# A nanobody against an archaeal death-on-curing toxin

The starting design is a nanobody (VHH) that sits against a largely helical surface of a type II toxin-antitoxin system death-on-curing family toxin from a Candidatus Aenigmatarchaeota archaeon. All structures and binding changes here are computed predictions, unconfirmed by measurement.

Target sequence: MKVVYLTIEEVVKIHEDMIKETGGHPGIISYGNLDFTVNQAKIPKNIERIATTLFYGILTSHPFIDGNKRTAISVLETFLEENDARLVAKNEELWNIVHIVSEGKLKFEEVVKWIKEVVKW

Starting nanobody: DVQLVESGGGLVQPGGSLRLSCAASESTFSSSIMAWYRQGPGEQRELVAVIGSDGSTYYADSVKGRFTISRDNAKNMVYLLMSNLRPEDTAVYYCNRLAKDPWGQGTQVTVSS

The two are predicted to dock like this:
């Protein structure tokens, strides 16, 4: 089965749509961080690691002016859905891990383990 | 499902120490991220400390340097060693797998002069 990757344009659109629905200031503070994250997400071969690369990269590098946490969640959900999977984490669980990851307090491999637990095919 | 039972709370004077324990059921414990939370009177539950499956740790700024989280995977136990306690640390303490599980009853820690 072929992996469906998200383009940088798609990630930006997800961010813009999310800001329109939930409030805040749309915009990119670092194109470099965003571009790096999206390109790094094309290197892994399994869906959980690709999903983690997108999620972790947005949370830790903060490429947007506002809404990085909400955008990371939306990007994660969209990527999984495009690849016939879905995120099944409780809301409180999701926001706990988002907070810890965004502060740089959880290693990439721990997030991969978490993603494997909360993805359903 | 993982059942989590907190213990070790009590009444202590400022500057004192307590060691909290969290007993987990035998399933999936060794592969889980474990955390301690606390909820003070009239406050929202807040994250205090996290320990990863690899033993790496994270602490909230308010407790860094005073609290130590640890785990014993053979016994399915997580610990929180609390030192130099302050009145602001007064709370019910809970353990959980980052809010994945139902919350237990917690264990009360009261720091009072």

Residues are numbered sequentially along each chain, not by an antibody scheme.

In CDR3, the binder's K100 forms salt bridges with target E93 and E117, while its L98 and A99 rest on target I97 and E92. In CDR2, the binder's S53 and D54 lie by target E110, V50 touches target I100, and Y58 covers target I100 and K105. CDR1 residue I33 meets target L106, and framework residues Y37 and R45 reach target N96 and E92.

Each design makes one substitution in the running best, which begins as this nanobody.

## CDR3 and CDR2 at the target's glutamates

Q: What is the predicted impact of A99→P, in CDR3, on binding strength?

A: Predicted binding strength decreases. The binder's A99 packs on target E92, but with proline the nanobody cannot be placed confidently. Proline restricts the backbone and removes its amide hydrogen, which may disturb the loop. The running best is unchanged.

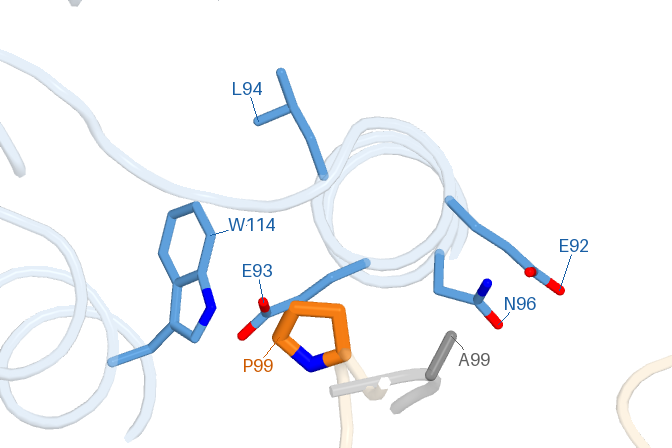
A99→P laid onto the earlier pose near target E92, E93 and N96, with the old side chain gray, the new one orange and target residues blue. Only one of the repeated predictions is pictured each time, with dashes for its possible hydrogen bonds; the text goes by what most predictions agree on, which may be fewer bonds.

Q: If S53→R goes into CDR2, is the modelled complex more or less stable?

A: Less stable in the model, so serine stays. The binder's S53 hydrogen-bonds to target E110 and K113, and the arginine variant has no reliable pose. Although arginine could pair with E110, it may be too bulky here and could repel K113.

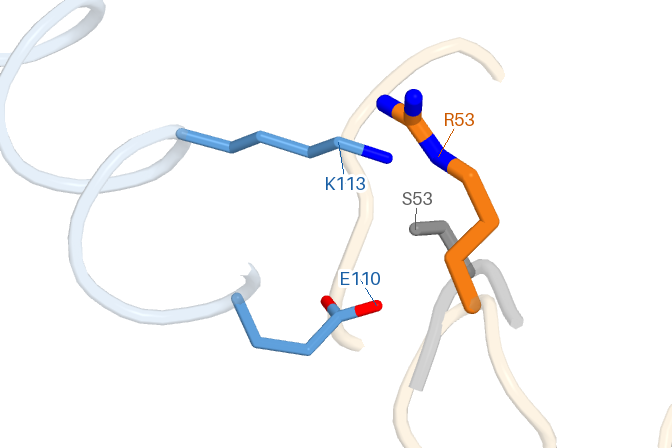
S53→R with target E110 and K113.

Q: Is K100→R, in CDR3, predicted to be neutral for binding?

A: No, it is predicted to be beneficial, and it enters the running best. Arginine keeps lysine's salt bridges to target E93 and E117 and the backbone hydrogen bond to target K90. It adds packing on E117, while the binder's Y37 stops packing on target N96. The broad guanidinium group probably spans the glutamates better.

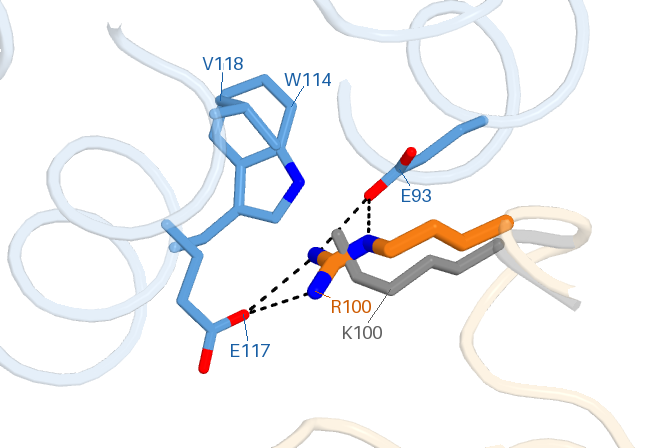
K100→R with target E93, W114, E117 and V118.

Q: Suppose I am considering the A99→S variant. Is it expected to bind better or worse than the running best?

A: Worse; predicted binding drops, and alanine stays. Serine keeps the packing on target E92 and adds hydrogen bonds to target E92 and N96, while the binder's L98 gains contact with target E93. These gains do not explain the result. Possibly the new bonds fail to repay the cost of taking the hydroxyl out of water.

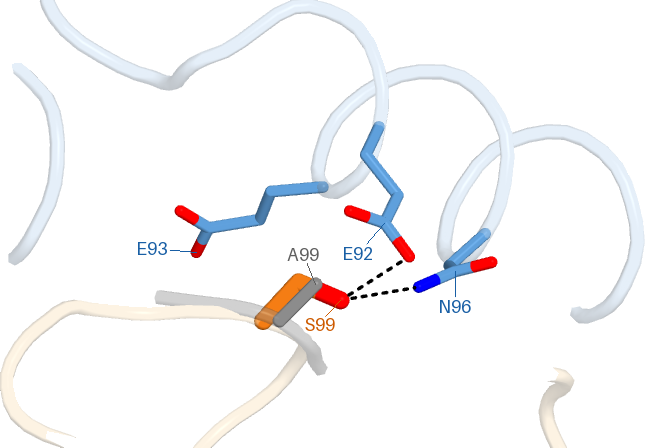
A99→S with target E92, E93 and N96.

## Binder position 58 and the CDR3 loop

Q: How does Y58→W, in CDR2, affect predicted binding strength?

A: Predicted binding strength increases, and tryptophan is carried forward with R100. Tyrosine hydrogen-bonds to target H99 and packs on target I100 and K105. Tryptophan packs on all of these and hydrogen-bonds to target E103 instead, while framework L47 gains contact with target N96. The larger ring plausibly covers this patch more fully while still offering a donor.

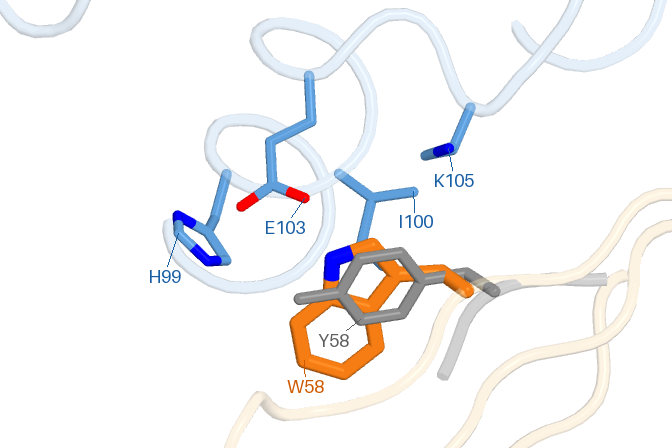
Y58→W with target H99, I100, E103 and K105.

Q: With W58 in place, would A99→S make the modelled complex more or less stable?

A: Less stable in the model, so alanine remains. Serine again packs on target E92 and hydrogen-bonds to it, this time without reaching target N96. The contacts still show no clear cause, but in both backgrounds an added hydrogen bond comes with a poorer prediction.

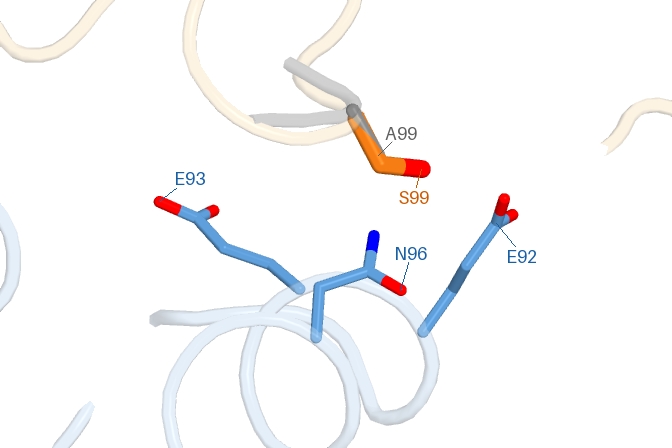
A99→S with target E92, E93 and N96.

Q: Is R100→L a neutral change as far as predicted binding goes?

A: No, it is predicted to be strongly detrimental, and arginine stays. Leucine cannot form arginine's salt bridges with target E93 and E117, and no dependable pose emerges. A hydrophobic side chain seems a poor partner for this acidic patch.

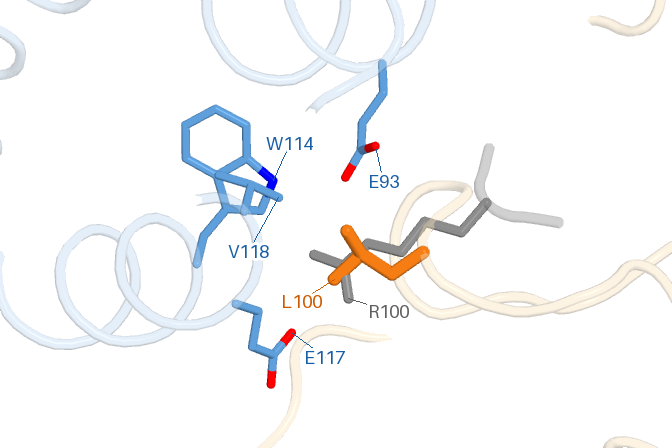
R100→L with target E93, W114, E117 and V118.

Q: Should I expect the R100→A variant to bind better or worse than the running best?

A: Much worse; predicted binding falls sharply, and it is set aside. Alanine makes no lasting contact with the target, and the binder's A99 loses its packing on target E92. A new hydrogen bond from binder S32 to target E117 does not compensate. Taken with lysine and leucine, this suggests that the position needs reach and positive charge.

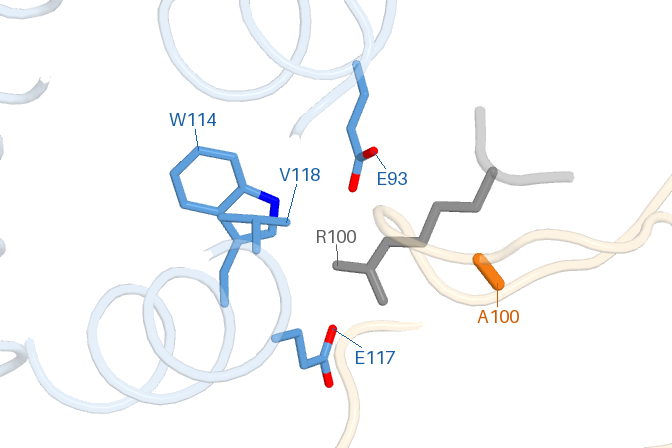
R100→A with target E93, W114, E117 and V118.

Q: What does W58→N do to predicted binding strength?

A: Predicted binding strength decreases greatly, so tryptophan stays. Asparagine packs on target K105 and hydrogen-bonds to its backbone, but gives up target H99, I100 and E103. The binder's L47, V50 and D54 also lose packing, though its I33 gains target L106. Asparagine appears too short to cover the patch.

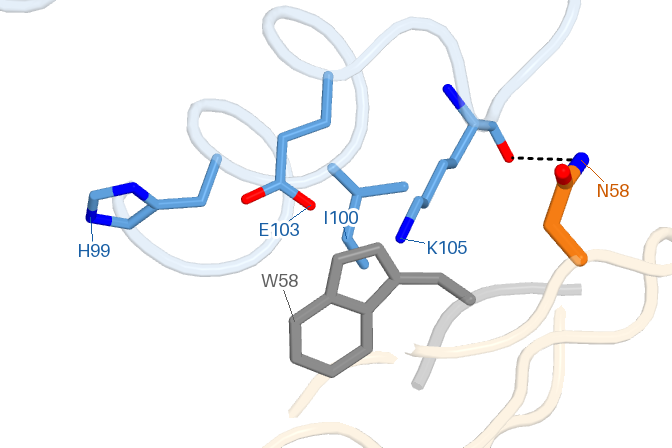
W58→N with target H99, I100, E103 and K105.

## CDR1 and the CDR2 turn

Q: If I33→V goes into CDR1, is the modelled complex more or less stable?

A: Far less stable in the model, and isoleucine is retained. In the running best, I33 only grazes target I97, L106, E110 and W114. Valine packs on L106, but the binder's L47 loses target N96 and its W58 loses target H99. These changes hardly explain so large a drop; the shorter side chain may shift how the nanobody sits.

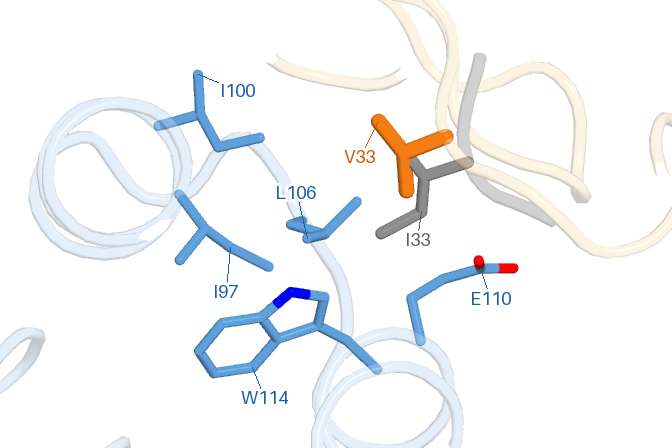
I33→V with target I97, I100, L106, E110 and W114.

Q: Is D54→S, in CDR2, predicted to be neutral for binding?

A: No, it is predicted to be strongly beneficial, and it joins W58 and R100 in the running best. Aspartate holds a negative charge close to target E110. Serine removes that charge while keeping the packing and backbone hydrogen bond to E110, which probably lets the turn settle.

The binder's G55 backbone now bonds to E110 too, its S32 bonds to target E117, and its I33 packs on target W114. Lost are the binder's R45 salt bridge to target E92, its L47 packing on target I100, and its S53 side-chain bond to E110.

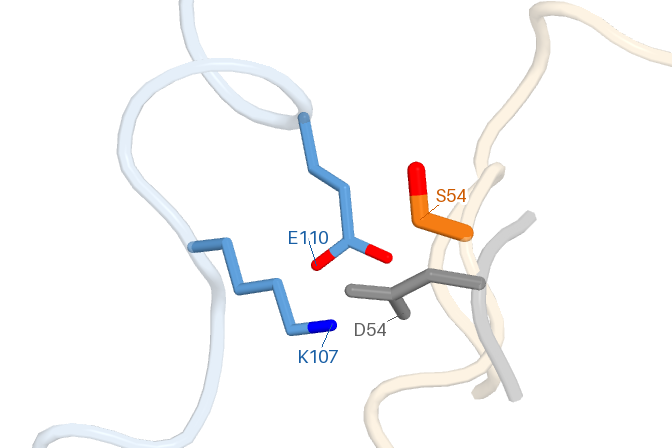
D54→S with target K107 and E110.

Q: Suppose I am weighing the S54→E variant. Is it expected to bind better or worse than the running best?

A: Neither; predicted binding is about the same, and serine stays. Glutamate preserves the contacts with target E110 and adds a salt bridge to target K113. Negative charge is therefore not ruled out here. Being longer than aspartate, glutamate may carry its charge away from E110 toward the lysine.

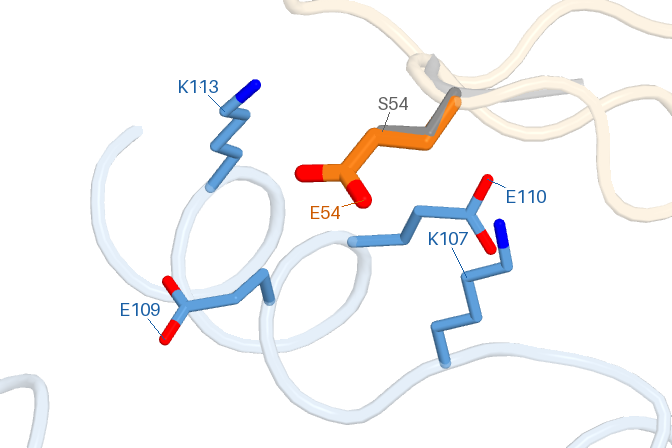
S54→E with target K107, E109, E110 and K113.

Q: What is the predicted impact of G52→Y, in CDR2, on binding strength?

A: Predicted binding strength decreases sharply, so glycine stays. The binder's G52 lies just within reach of target L106 and E110, and the tyrosine variant cannot be docked with confidence. There is probably no room for a ring.

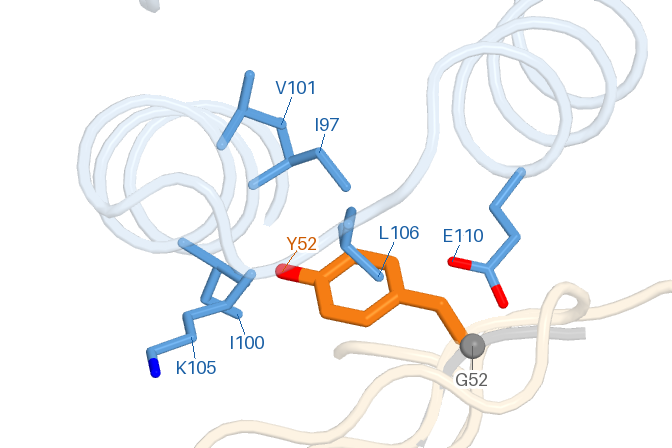
G52→Y laid onto the earlier pose near target I97, I100, L106 and E110.

Q: Would S32→F, in CDR1, make the modelled complex more or less stable?

A: About equally stable in the model, and the running best keeps serine. Phenylalanine trades a hydrogen bond with target E117 for packing on the same residue. The position seems to tolerate either kind of contact.

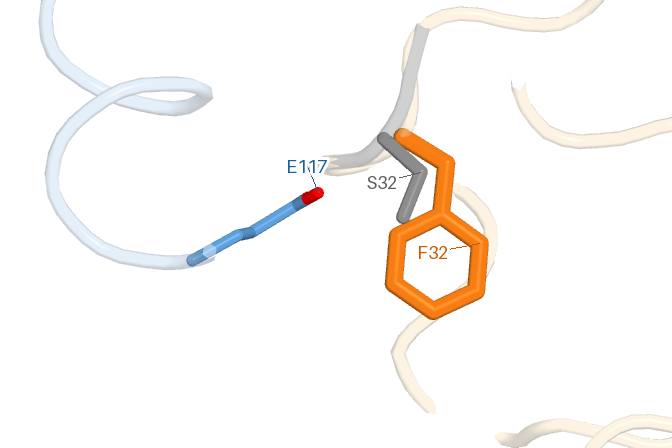
S32→F with target E117.

## CDR2 along the target's K105 to E110 stretch

Q: Is W58→R a neutral change as far as predicted binding goes?

A: Yes, it is predicted to be neutral, and tryptophan stays. Arginine also packs on target I100 and K105, and replaces the hydrogen bond to target E103 with a salt bridge. The binder's S31 gains contacts with target K113 and E117, and its R100 backbone bonds to target K90. Covering the patch and reaching E103 appear to matter more than aromaticity.

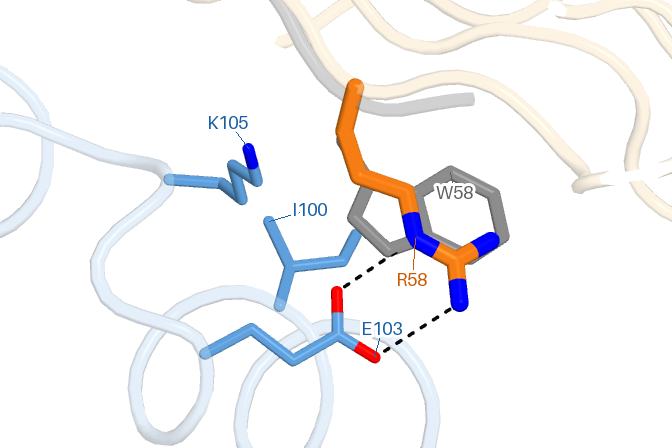
W58→R with target I100, E103 and K105.

Q: Should I expect the G52→V variant to bind better or worse than the running best?

A: Much worse; predicted binding drops steeply, and glycine is kept. Valine packs on target E110, but the binder's S53 and S54 lose their backbone hydrogen bonds to it. A new S54 side-chain bond to E110 and a restored salt bridge from binder R45 to target E92 do not compensate. As with tyrosine, added bulk probably displaces the turn.

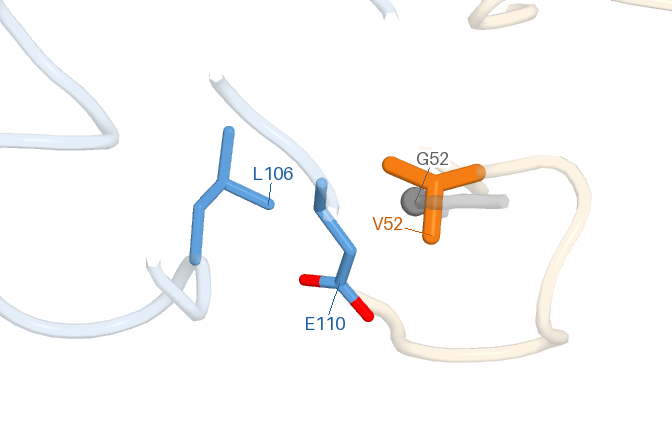
G52→V with target L106 and E110.

Q: How does S56→L, in CDR2, affect predicted binding strength?

A: Predicted binding strength decreases greatly, so serine stays. S56 packs on target L106 and bonds to target E110 through both backbone and hydroxyl. Leucine packs on target K105, L106 and K107 but loses those bonds. The binder's G55 also lets go of E110, though its S53 side chain regains it, and CDR1 loses its contacts with target W114 and E117. Extra packing seems a poor exchange for the polar grip on E110.

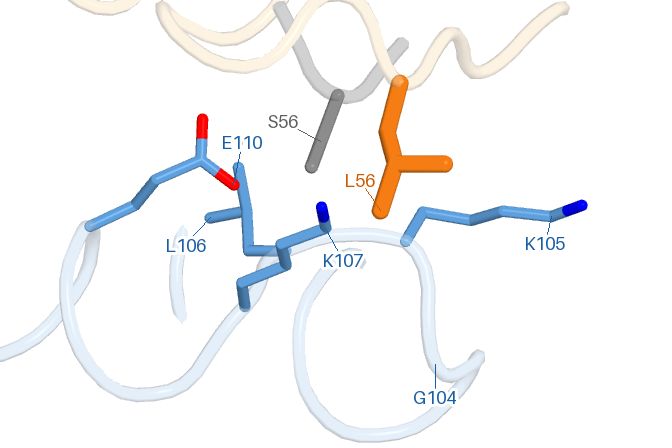
S56→L with target K105, L106, K107 and E110.

## What this target wants from a binder

The best design overall carries D54→S, Y58→W and K100→R. It is predicted to bind far better than the starting nanobody, with a confidently modelled interface.

Final nanobody: DVQLVESGGGLVQPGGSLRLSCAASESTFSSSIMAWYRQGPGEQRELVAVIGSSGSTWYADSVKGRFTISRDNAKNMVYLLMSNLRPEDTAVYYCNRLARDPWGQGTQVTVSS

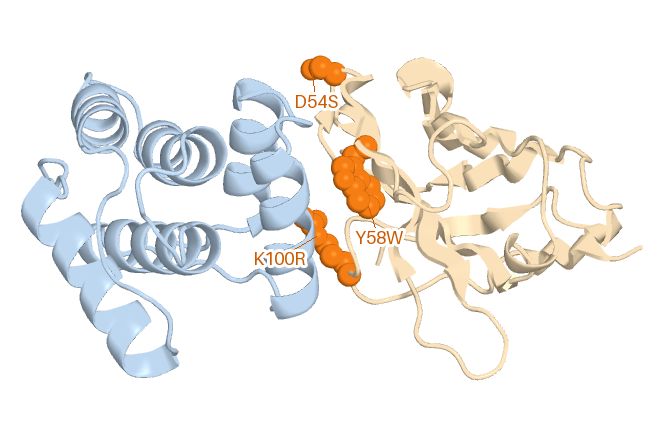
The whole final complex, with the target pale blue, the binder pale orange and the side chains that differ from the start as orange spheres.

The predictions favor a compact CDR2 turn whose backbone, from binder position 53 to 56, hydrogen-bonds to target E110. That means glycine at 52, serine at 53 and 56, and serine or glutamate at 54. They also favor a long, positive side chain at binder position 100, preferably arginine, between target E93 and E117.

At binder position 58, they favor a large side chain, tryptophan or arginine, that covers target I100 and K105 and reaches E103. Isoleucine is preferred at binder position 33, against target W114, and alanine at binder position 99, against target E92. Binder position 32 accepts serine or phenylalanine.

The predictions weigh against added bulk at binder positions 52, 53 and 56, aspartate at 54, shortening at 33 or 58, proline or serine at 99, and loss of charge at 100.